Nanobody variants against the molybdopterin synthase sulfur carrier subunit

The starting design is a 125-residue nanobody (VHH) that sits against strands and loops of its target, the molybdopterin synthase sulfur carrier subunit. All structures and binding effects described here are computed, not measured.

Target sequence: MATVTILYFASLREQLGREQETATVSAEGESVATLLSALRARDAALNDLFEQTPRIRVAINQALGSFQDSVRPGDELAFFPPMTGG

Starting design: QVQLVESGGGLVQAGGSLRLSCAASGFTFSPEMMAWFRRAPGKEREFVAAIIWILGFRKYADSVKGRFTISRDHAKNTVSLQMNSLRPEDTAVYYCAANARGGDDVEDPDLYDYWGQGTRVTVSA

Predicted starting complex, target first:
């Protein structure tokens, strides 16, 4: 089973009520956007959170990335919102 | 008033190392991001590295990956840039920058509201 670990920080963690989950990913990898679309399709709360929260960012294995970057089995994704007001 | 003060620049031979430091003062709250940019003679300012202040996630320009490391020290309100395996093309004035408002494109200099005066790094062959 090919999986990635997903971490949620700050208000994302608070609103979801969980700080991490495991998700299935294709063995050859896929974009963060593709993976997230599949997760949102199966999880209404996650979908609502991403619709309601602008400018969510992603990090892959501790490095800032974009939703167009690929993730592969064993990677760690982190989603987090802007951390200051504005 | 927010102030960013860079230090640590100087003259170094190719292959050498330098550590730049940037002291931040005057913030009433933590910046969201801090970054290093550089300007080589005759060129436009280019992105070097950025760090999300609270979470520590980092991004580097391709030209410096594996050679430079950005870090931060919450207690001292500083961000640092460790520069190893320096090359003549790394010669530039290095600027510290900070953003308190947030934003998506950490490489875009227009995202950063606060800038230091710069510290000169010269790498000789």
């Amino acid at each position: 089973m090919a999986t990635v670990t997903i971490l949620y920080f700050a208000s994302l963690r608070e609103q979801l009520g969980r700080e991490q989950e495991t998700a299935t990913v294709s063995a050859e990898g896929e974009s963060v956007a593709t993976l997230l679309s599949a997760l949102r399709a199966r999880d209404a709360a996650l979908n609502d959170l991403f619709e309601q929260t602008p400018r969510i960012r992603v990090a892959i294995n501790q490095a800032l990335g974009s939703f167009q970057d690929s993730v592969r089995p064993g990677d760690e994704l982190a989603f987090f919102p802007p951390m200051t007001g504005g | 008033q927010v102030q960013l003060v860079e230090s640590g620049g100087g003259l170094v031979q190719a292959g050498g190392s330098l550590r730049l430091s940037c002291a931040a003062s005057g913030f009433t709250f933590s910046p969201e991001m801090m970054a290093w940019f550089r300007r080589a003679p005759g060129k436009e300012r280019e992105f070097v590295a950025a760090i999300i202040w609270i979470l520590g996630f980092r991004k580097y320009a391709d030209s410096v990956k594996g050679r430079f490391t950005i870090s931060r020290d919450h207690a001292k309100n500083t961000v640092s840039l460790q520069m190893n395996s320096l090359r003549p093309e790394d010669t530039a004035v290095y600027y510290c920058a900070a953003n308190a408002r947030g934003g998506d494109d950490v490489e875009d200099p227009d995202l950063y509201d606060y800038w230091g005066q710069g510290t000169r790094v010269t790498v000789s062959a």

Residues are numbered sequentially along each chain, not by an antibody scheme. The binder's CDR2 loop lays I52, I54, L55 and F57 over a largely hydrophobic surface that includes target F9, L64, F80 and M83. From CDR1, E32 reaches target R57, P82 and M83, while CDR3 meets target R55, R57 and L64. Every mutation is in the binder, and each mutant is compared with the baseline, the best design up to that point.

1. Q: What does K to F at position 59 do? A: The mutant ranks far worse than the starting design, which stays the baseline. In CDR2, K59 rests against target L64. Phenylalanine might seem a good partner for leucine, but the mutant cannot be placed reliably on the target. Perhaps a rigid ring does not fit where the flexible lysine does.

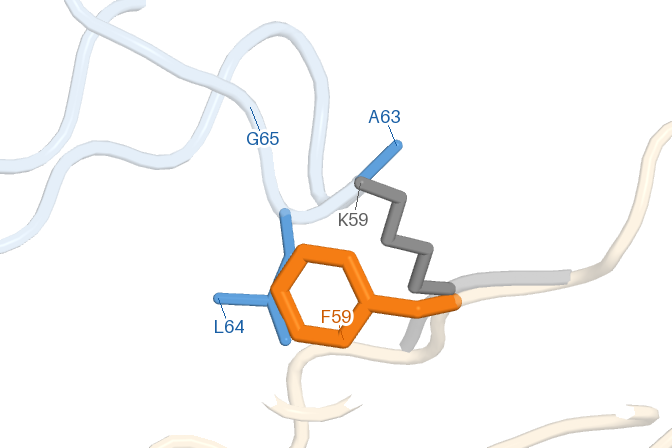
K to F at position 59, laid onto the earlier design's pose, with the old side chain gray, the new one orange and target A63, L64 and G65 blue. Only one of the repeated predictions is pictured each time, with dashes for its possible hydrogen bonds; some don't hold up in repeat predictions, and the text doesn't count them.

2. Q: How does F to L at position 57 fare? A: Predicted binding is far weaker, and the mutation is dropped. The ring of this CDR2 residue lies against target F9, A59, Q62, L64, A78 and F80. With leucine, no dependable binding arrangement emerges, suggesting that a smaller, nonaromatic side chain cannot cover so broad a patch.

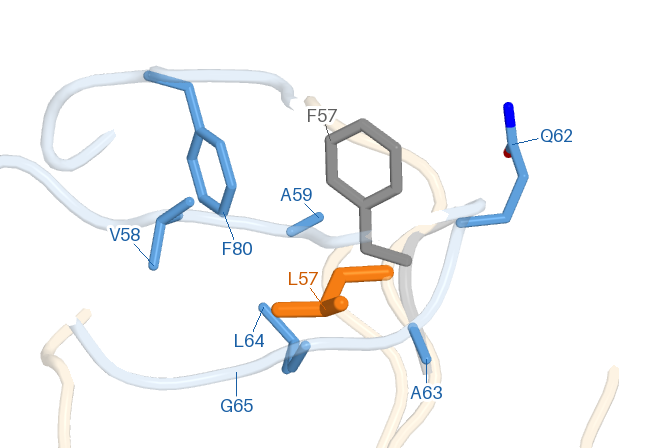
F to L at position 57, laid onto the earlier design's pose near target A59, Q62, L64 and F80.

3. Q: What follows from L to V at position 55? A: This mutant scores far below the baseline, so L55 stays. The CDR2 leucine nestles against target F9, F80 and M83, whereas the valine mutant's placement is uncertain. Valine is also hydrophobic, but it is shorter and probably lacks the reach.

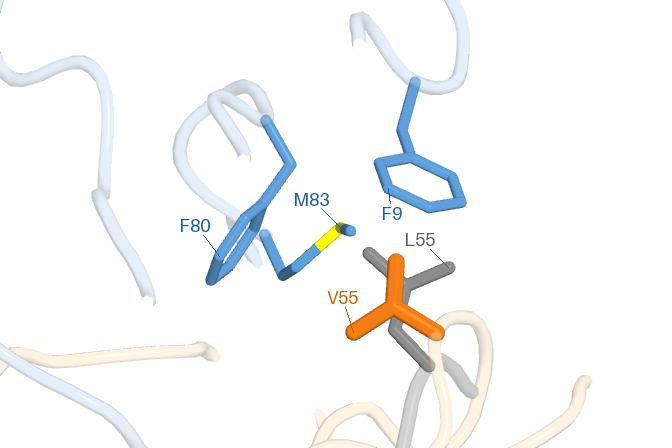
L to V at position 55, with target F9, F80 and M83.

4. Q: What about L to G at position 55? A: The predicted effect is strongly negative, and leucine is again retained. Glycine leaves no side chain to meet target F9, F80 and M83, and the complex cannot be modelled with confidence. Together with valine, it suggests that this site needs enough nonpolar bulk to fill it.

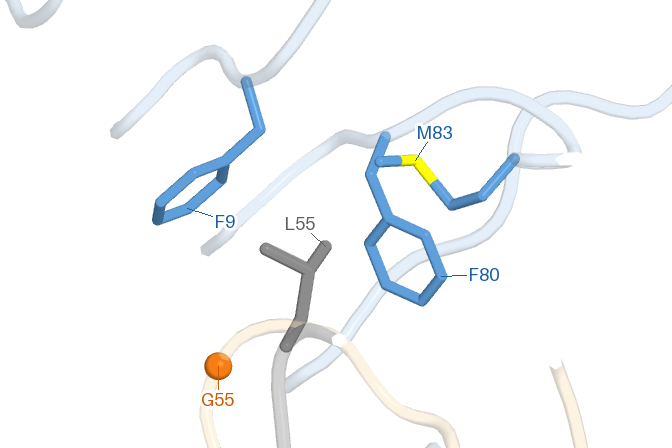
L to G at position 55, laid onto the earlier design's pose beside target F9, F80 and M83.

5. Q: How does R to T at position 58 compare? A: It ranks better, and T58 enters the baseline. Both residues form backbone-to-backbone hydrogen bonds from CDR2 to target Q62 and L64, so the contacts do not explain the gain. Threonine's preference for an extended backbone may steady that pairing.

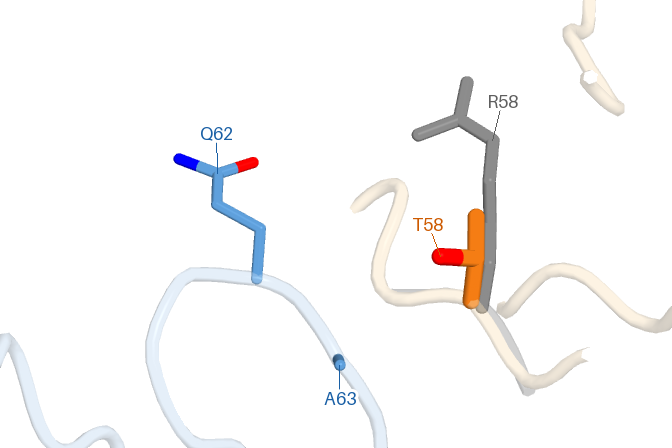
R to T at position 58, with target Q62 and A63.

6. Q: What happens with M to E at position 33? A: Predicted binding is far stronger, and E33 is carried forward with T58. In CDR1, methionine only grazes target R57, whereas glutamate forms a salt bridge with it. Binder E32 also gains hydrogen bonds to the backbone and side chain of target T84, and the backbone of binder R101 gains one to target R55. The charge pair plausibly anchors the loop and helps these other contacts form.

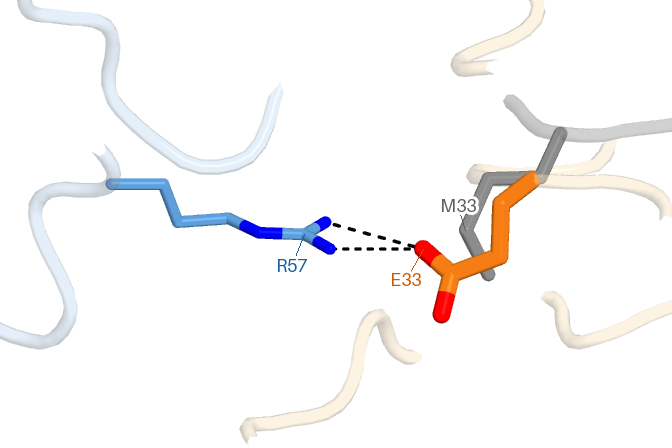
M to E at position 33, with target R57.

7. Q: What is the effect of V to P at position 106? A: The mutant ranks about level with the baseline, which keeps V106. This CDR3 valine leans on target L64, while proline only brushes target R57 and L64. The closer contact appears to contribute little.

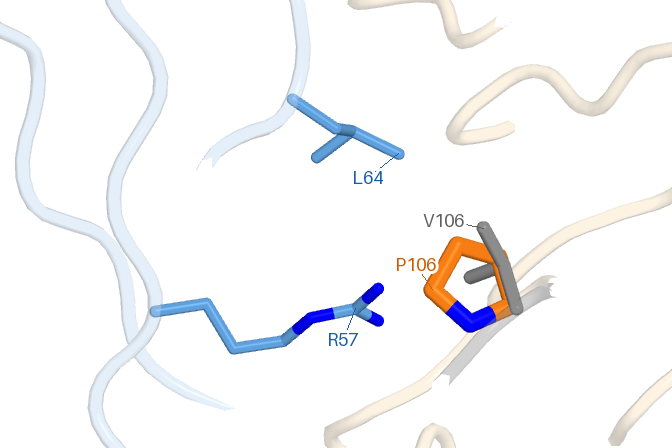
V to P at position 106, with target R57 and L64.

8. Q: Where does F to M at position 29 rank? A: It scores about the same, so F29 remains. In the baseline, this CDR1 ring sits against G86, the target's last residue. Methionine makes only glancing contact with target T84 and G85, suggesting that a ring against the tail is dispensable.

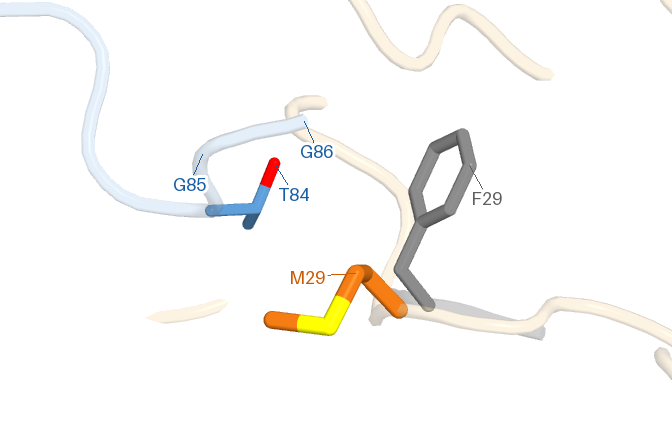
F to M at position 29, with target T84, G85 and G86.

9. Q: What does G to W at position 103 do? A: The predicted effect is neutral, and the mutation is not kept. Either residue hydrogen-bonds to target R57 through the CDR3 backbone, which may explain why so much added bulk is tolerated. Binder D104 gains a salt bridge with target R57, without evident benefit.

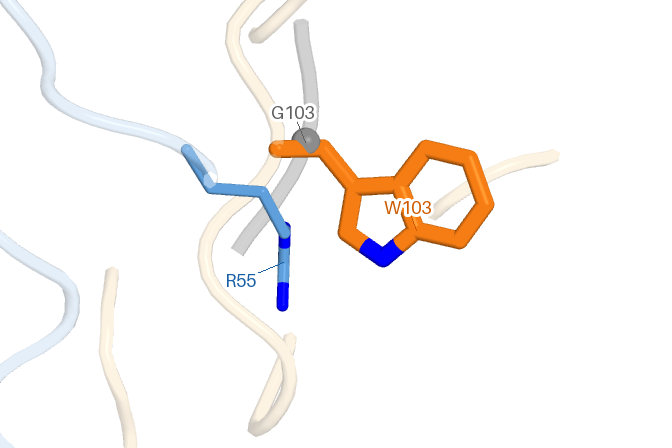
G to W at position 103, with target R55.

10. Q: How does E to L at position 33 fare? A: It ranks far worse, and E33 stays. Leucine trades the salt bridge with target R57 for a faint touch. Binder E32 also loses a hydrogen bond to target T84, while binder F29 and V106 lose their packing against target G86 and L64, respectively. Since methionine and leucine both trail glutamate by a wide margin, the negative charge is probably what matters.

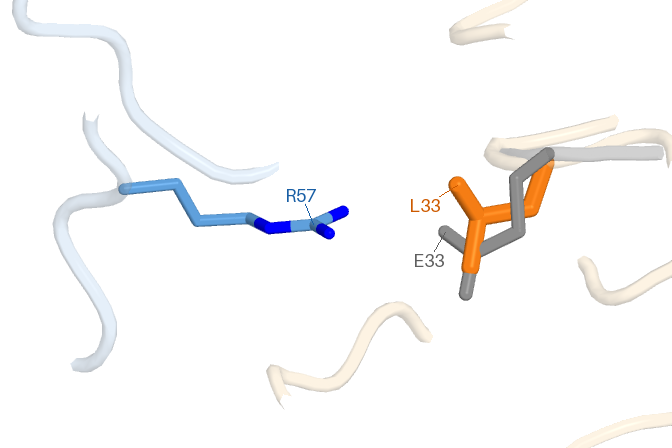
E to L at position 33, with target R57.

11. Q: What follows from I to T at position 52? A: The mutant scores above the baseline and replaces it, adding T52 to E33 and T58. Isoleucine in this CDR2 position contacts target L64 and F80, while threonine keeps only L64. A lost contact does not itself explain the gain, though a smaller, more polar side chain may sit more comfortably here.

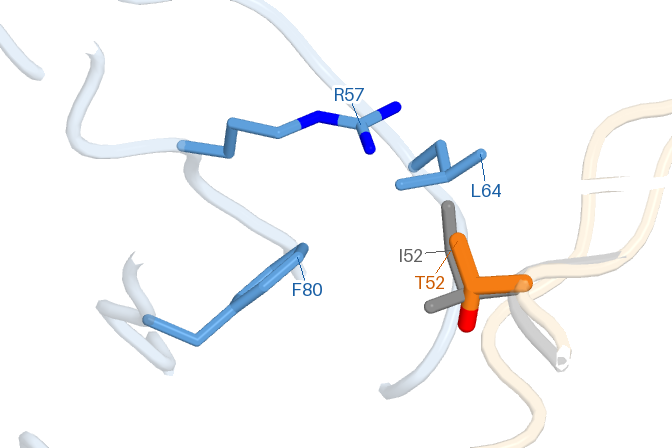
I to T at position 52, with target R57, L64 and F80.

12. Q: What happens with L to G at position 111? A: Predicted binding is essentially unchanged, and the baseline stands. Neither residue at this CDR3 position makes lasting contact with the target, so removing the side chain apparently costs the interface little.

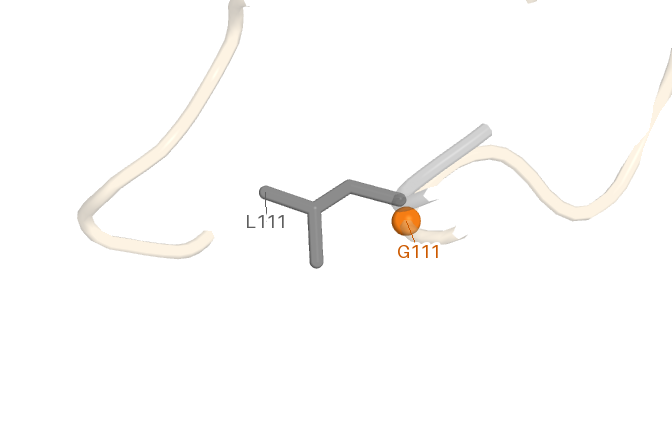
L to G at position 111, with no target residue near enough to draw.

13. Q: How does R to T at position 101 compare? A: The two designs rank about equally, and R101 is retained. This CDR3 residue hydrogen-bonds to target R55 through its backbone, and threonine does likewise. Arginine's length and charge seem unnecessary for that role.

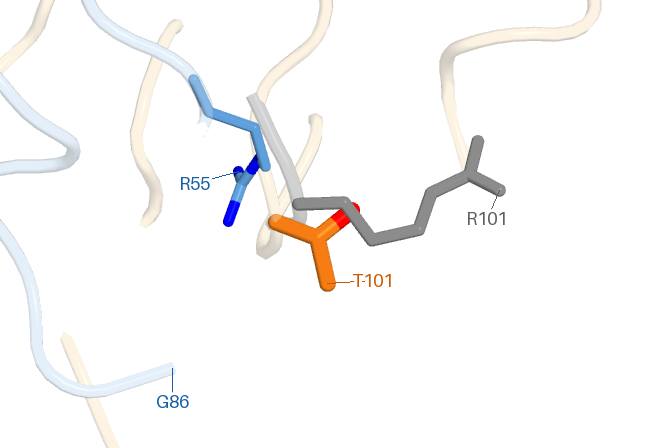
R to T at position 101, with target R55 and G86.

14. Q: What is the effect of P to G at position 31? A: Predicted binding is weaker, so proline stays. Both residues only skim target T84, but their CDR1 neighbours change. Binder F29 and E32 no longer pack against target G86 and P82, respectively, and binder S30 loses its backbone hydrogen bond to target T84. Rigid proline likely holds the loop in a shape that flexible glycine cannot maintain.

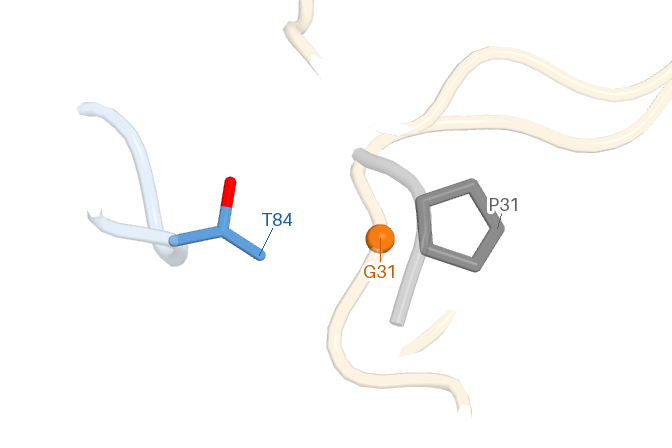
P to G at position 31, with target T84.

15. Q: Where does S to K at position 30 rank? A: It comes out roughly even with the baseline and is not adopted. Lysine preserves the hydrogen bond from the CDR1 backbone to target T84 and adds packing against the same residue. That extra contact seems to be worth little.

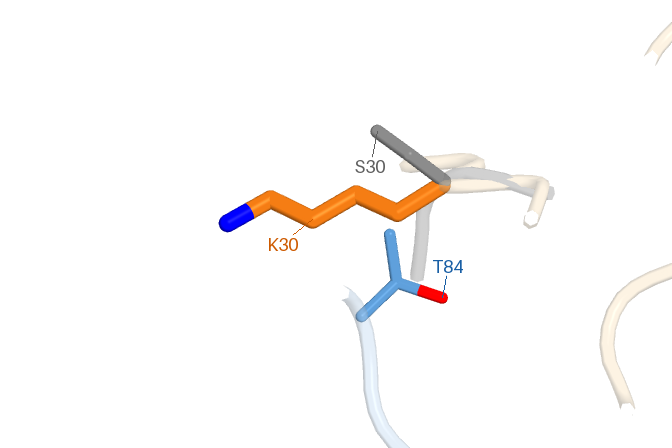
S to K at position 30, with target T84.

16. Q: What about G to R at position 103? A: The ranking hardly moves, and G103 remains. The backbone hydrogen bond to target R57 persists, as it does with tryptophan. That such different residues fare alike suggests the backbone does the work at this position.

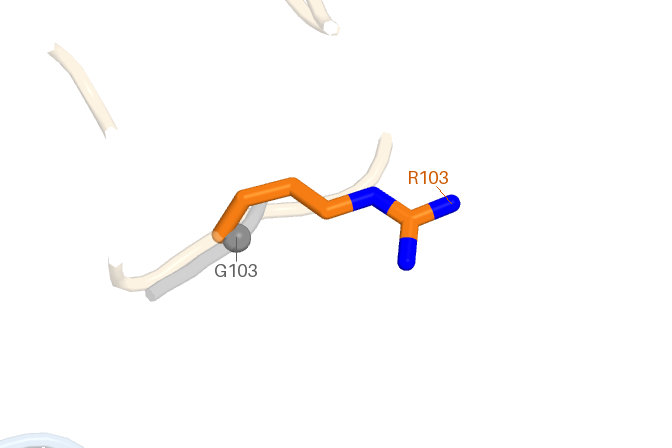
G to R at position 103, with no target residue close enough to show.

17. Q: What does F to N at position 29 do? A: The predicted effect is neutral, leaving the baseline as it is. Asparagine keeps the packing against target G86 and adds a backbone-to-backbone hydrogen bond with it. Binder A100 also comes against target G86, while binder E32 loses its packing with target T84. These changes may offset each other, or, as methionine also suggests, the tip of the tail may matter little.

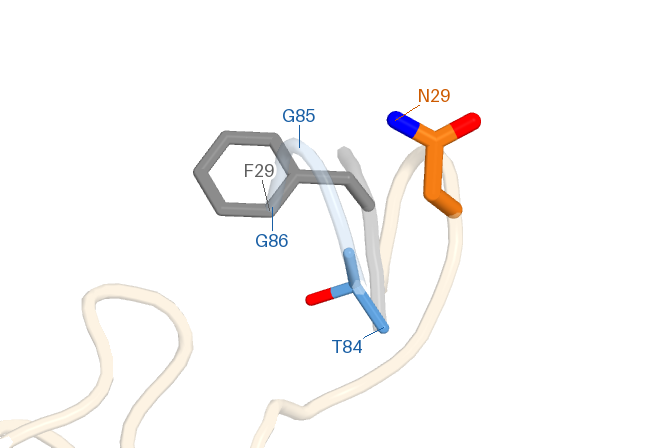
F to N at position 29, with target T84, G85 and G86.

18. Q: How does F to Y at position 57 fare? A: It scores on a par with the baseline, which keeps F57. Tyrosine still covers target A59, Q62, L64, A78 and F80 but loses target F9, and binder F29 picks up contact with target G85. Set beside the leucine mutant, this points to the aromatic ring as the important feature, with an added hydroxyl tolerated.

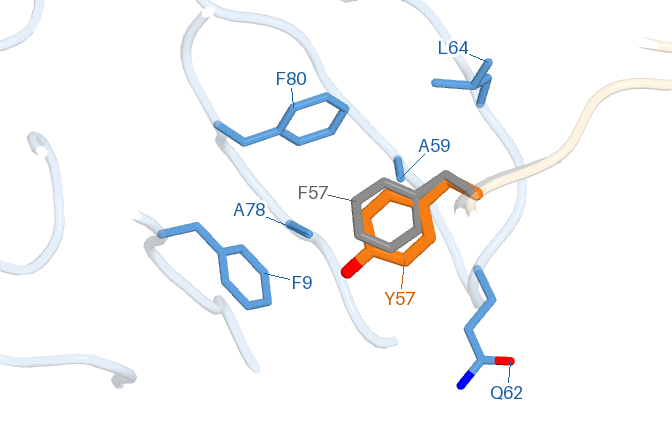
F to Y at position 57, with target F9, A59, Q62, L64, A78 and F80.

19. Q: What happens with E to Q at position 32? A: The mutant ranks worse and is set aside. In CDR1, E32 lies along target P82, M83 and T84, hydrogen-bonding to the backbone of M83 and T84 and to the T84 side chain. Glutamine keeps only the M83 contacts. Target T84 also loses its hydrogen bond with the backbone of binder S30 and its packing with binder I54. Because the two side chains are similar in size, the charged carboxylate, a better hydrogen-bond acceptor than an amide, probably makes the difference.

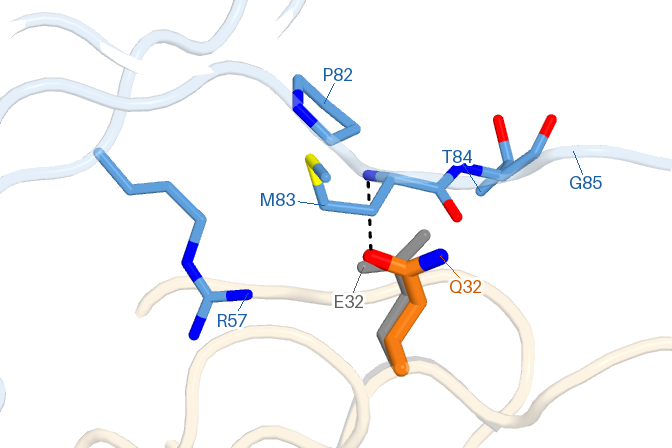
E to Q at position 32, with target R57, P82, M83, T84 and G85.

The best design overall carries M to E at position 33, I to T at position 52 and R to T at position 58. It ranks far better than the start, and its interface is predicted with confidence.

Final design: QVQLVESGGGLVQAGGSLRLSCAASGFTFSPEEMAWFRRAPGKEREFVAAITWILGFTKYADSVKGRFTISRDHAKNTVSLQMNSLRPEDTAVYYCAANARGGDDVEDPDLYDYWGQGTRVTVSA

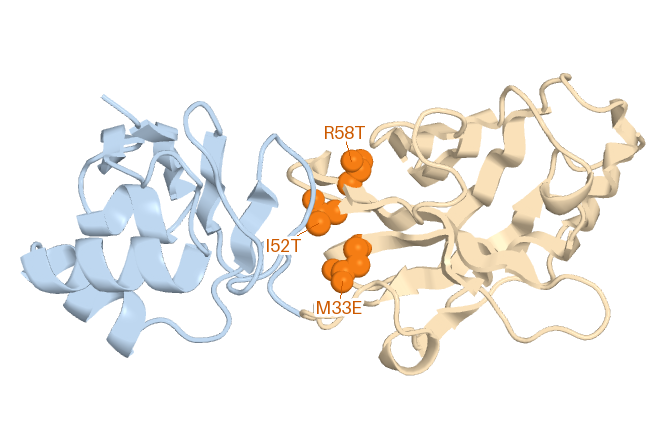
The whole final complex, with the target pale blue, the binder pale orange and the side chains that differ from the start as orange spheres.

Against this target, the predictions favor a binder that combines hydrophobic packing from CDR2 with acidic side chains in CDR1. In CDR2, that means an aromatic ring at position 57 for the patch around target A59, L64 and F80, and leucine at 55 to reach target F9, F80 and M83. Threonine is preferred to isoleucine at binder position 52, and to arginine at 58, where the backbone pairs with target Q62 and L64. In CDR1, they favor glutamate at 33 opposite target R57, glutamate at 32 to hydrogen-bond with target M83 and T84, and proline at 31, probably to hold the loop's shape.

The predictions disfavor shortening binder L55, placing leucine at 57 or phenylalanine at 59, removing the charge at 32 or 33, and putting glycine at 31. Binder positions 29, 30, 101, 103, 106 and 111 accept the mutations tried with little predicted effect, so they appear to offer the most freedom, although added contacts there bring no clear gain.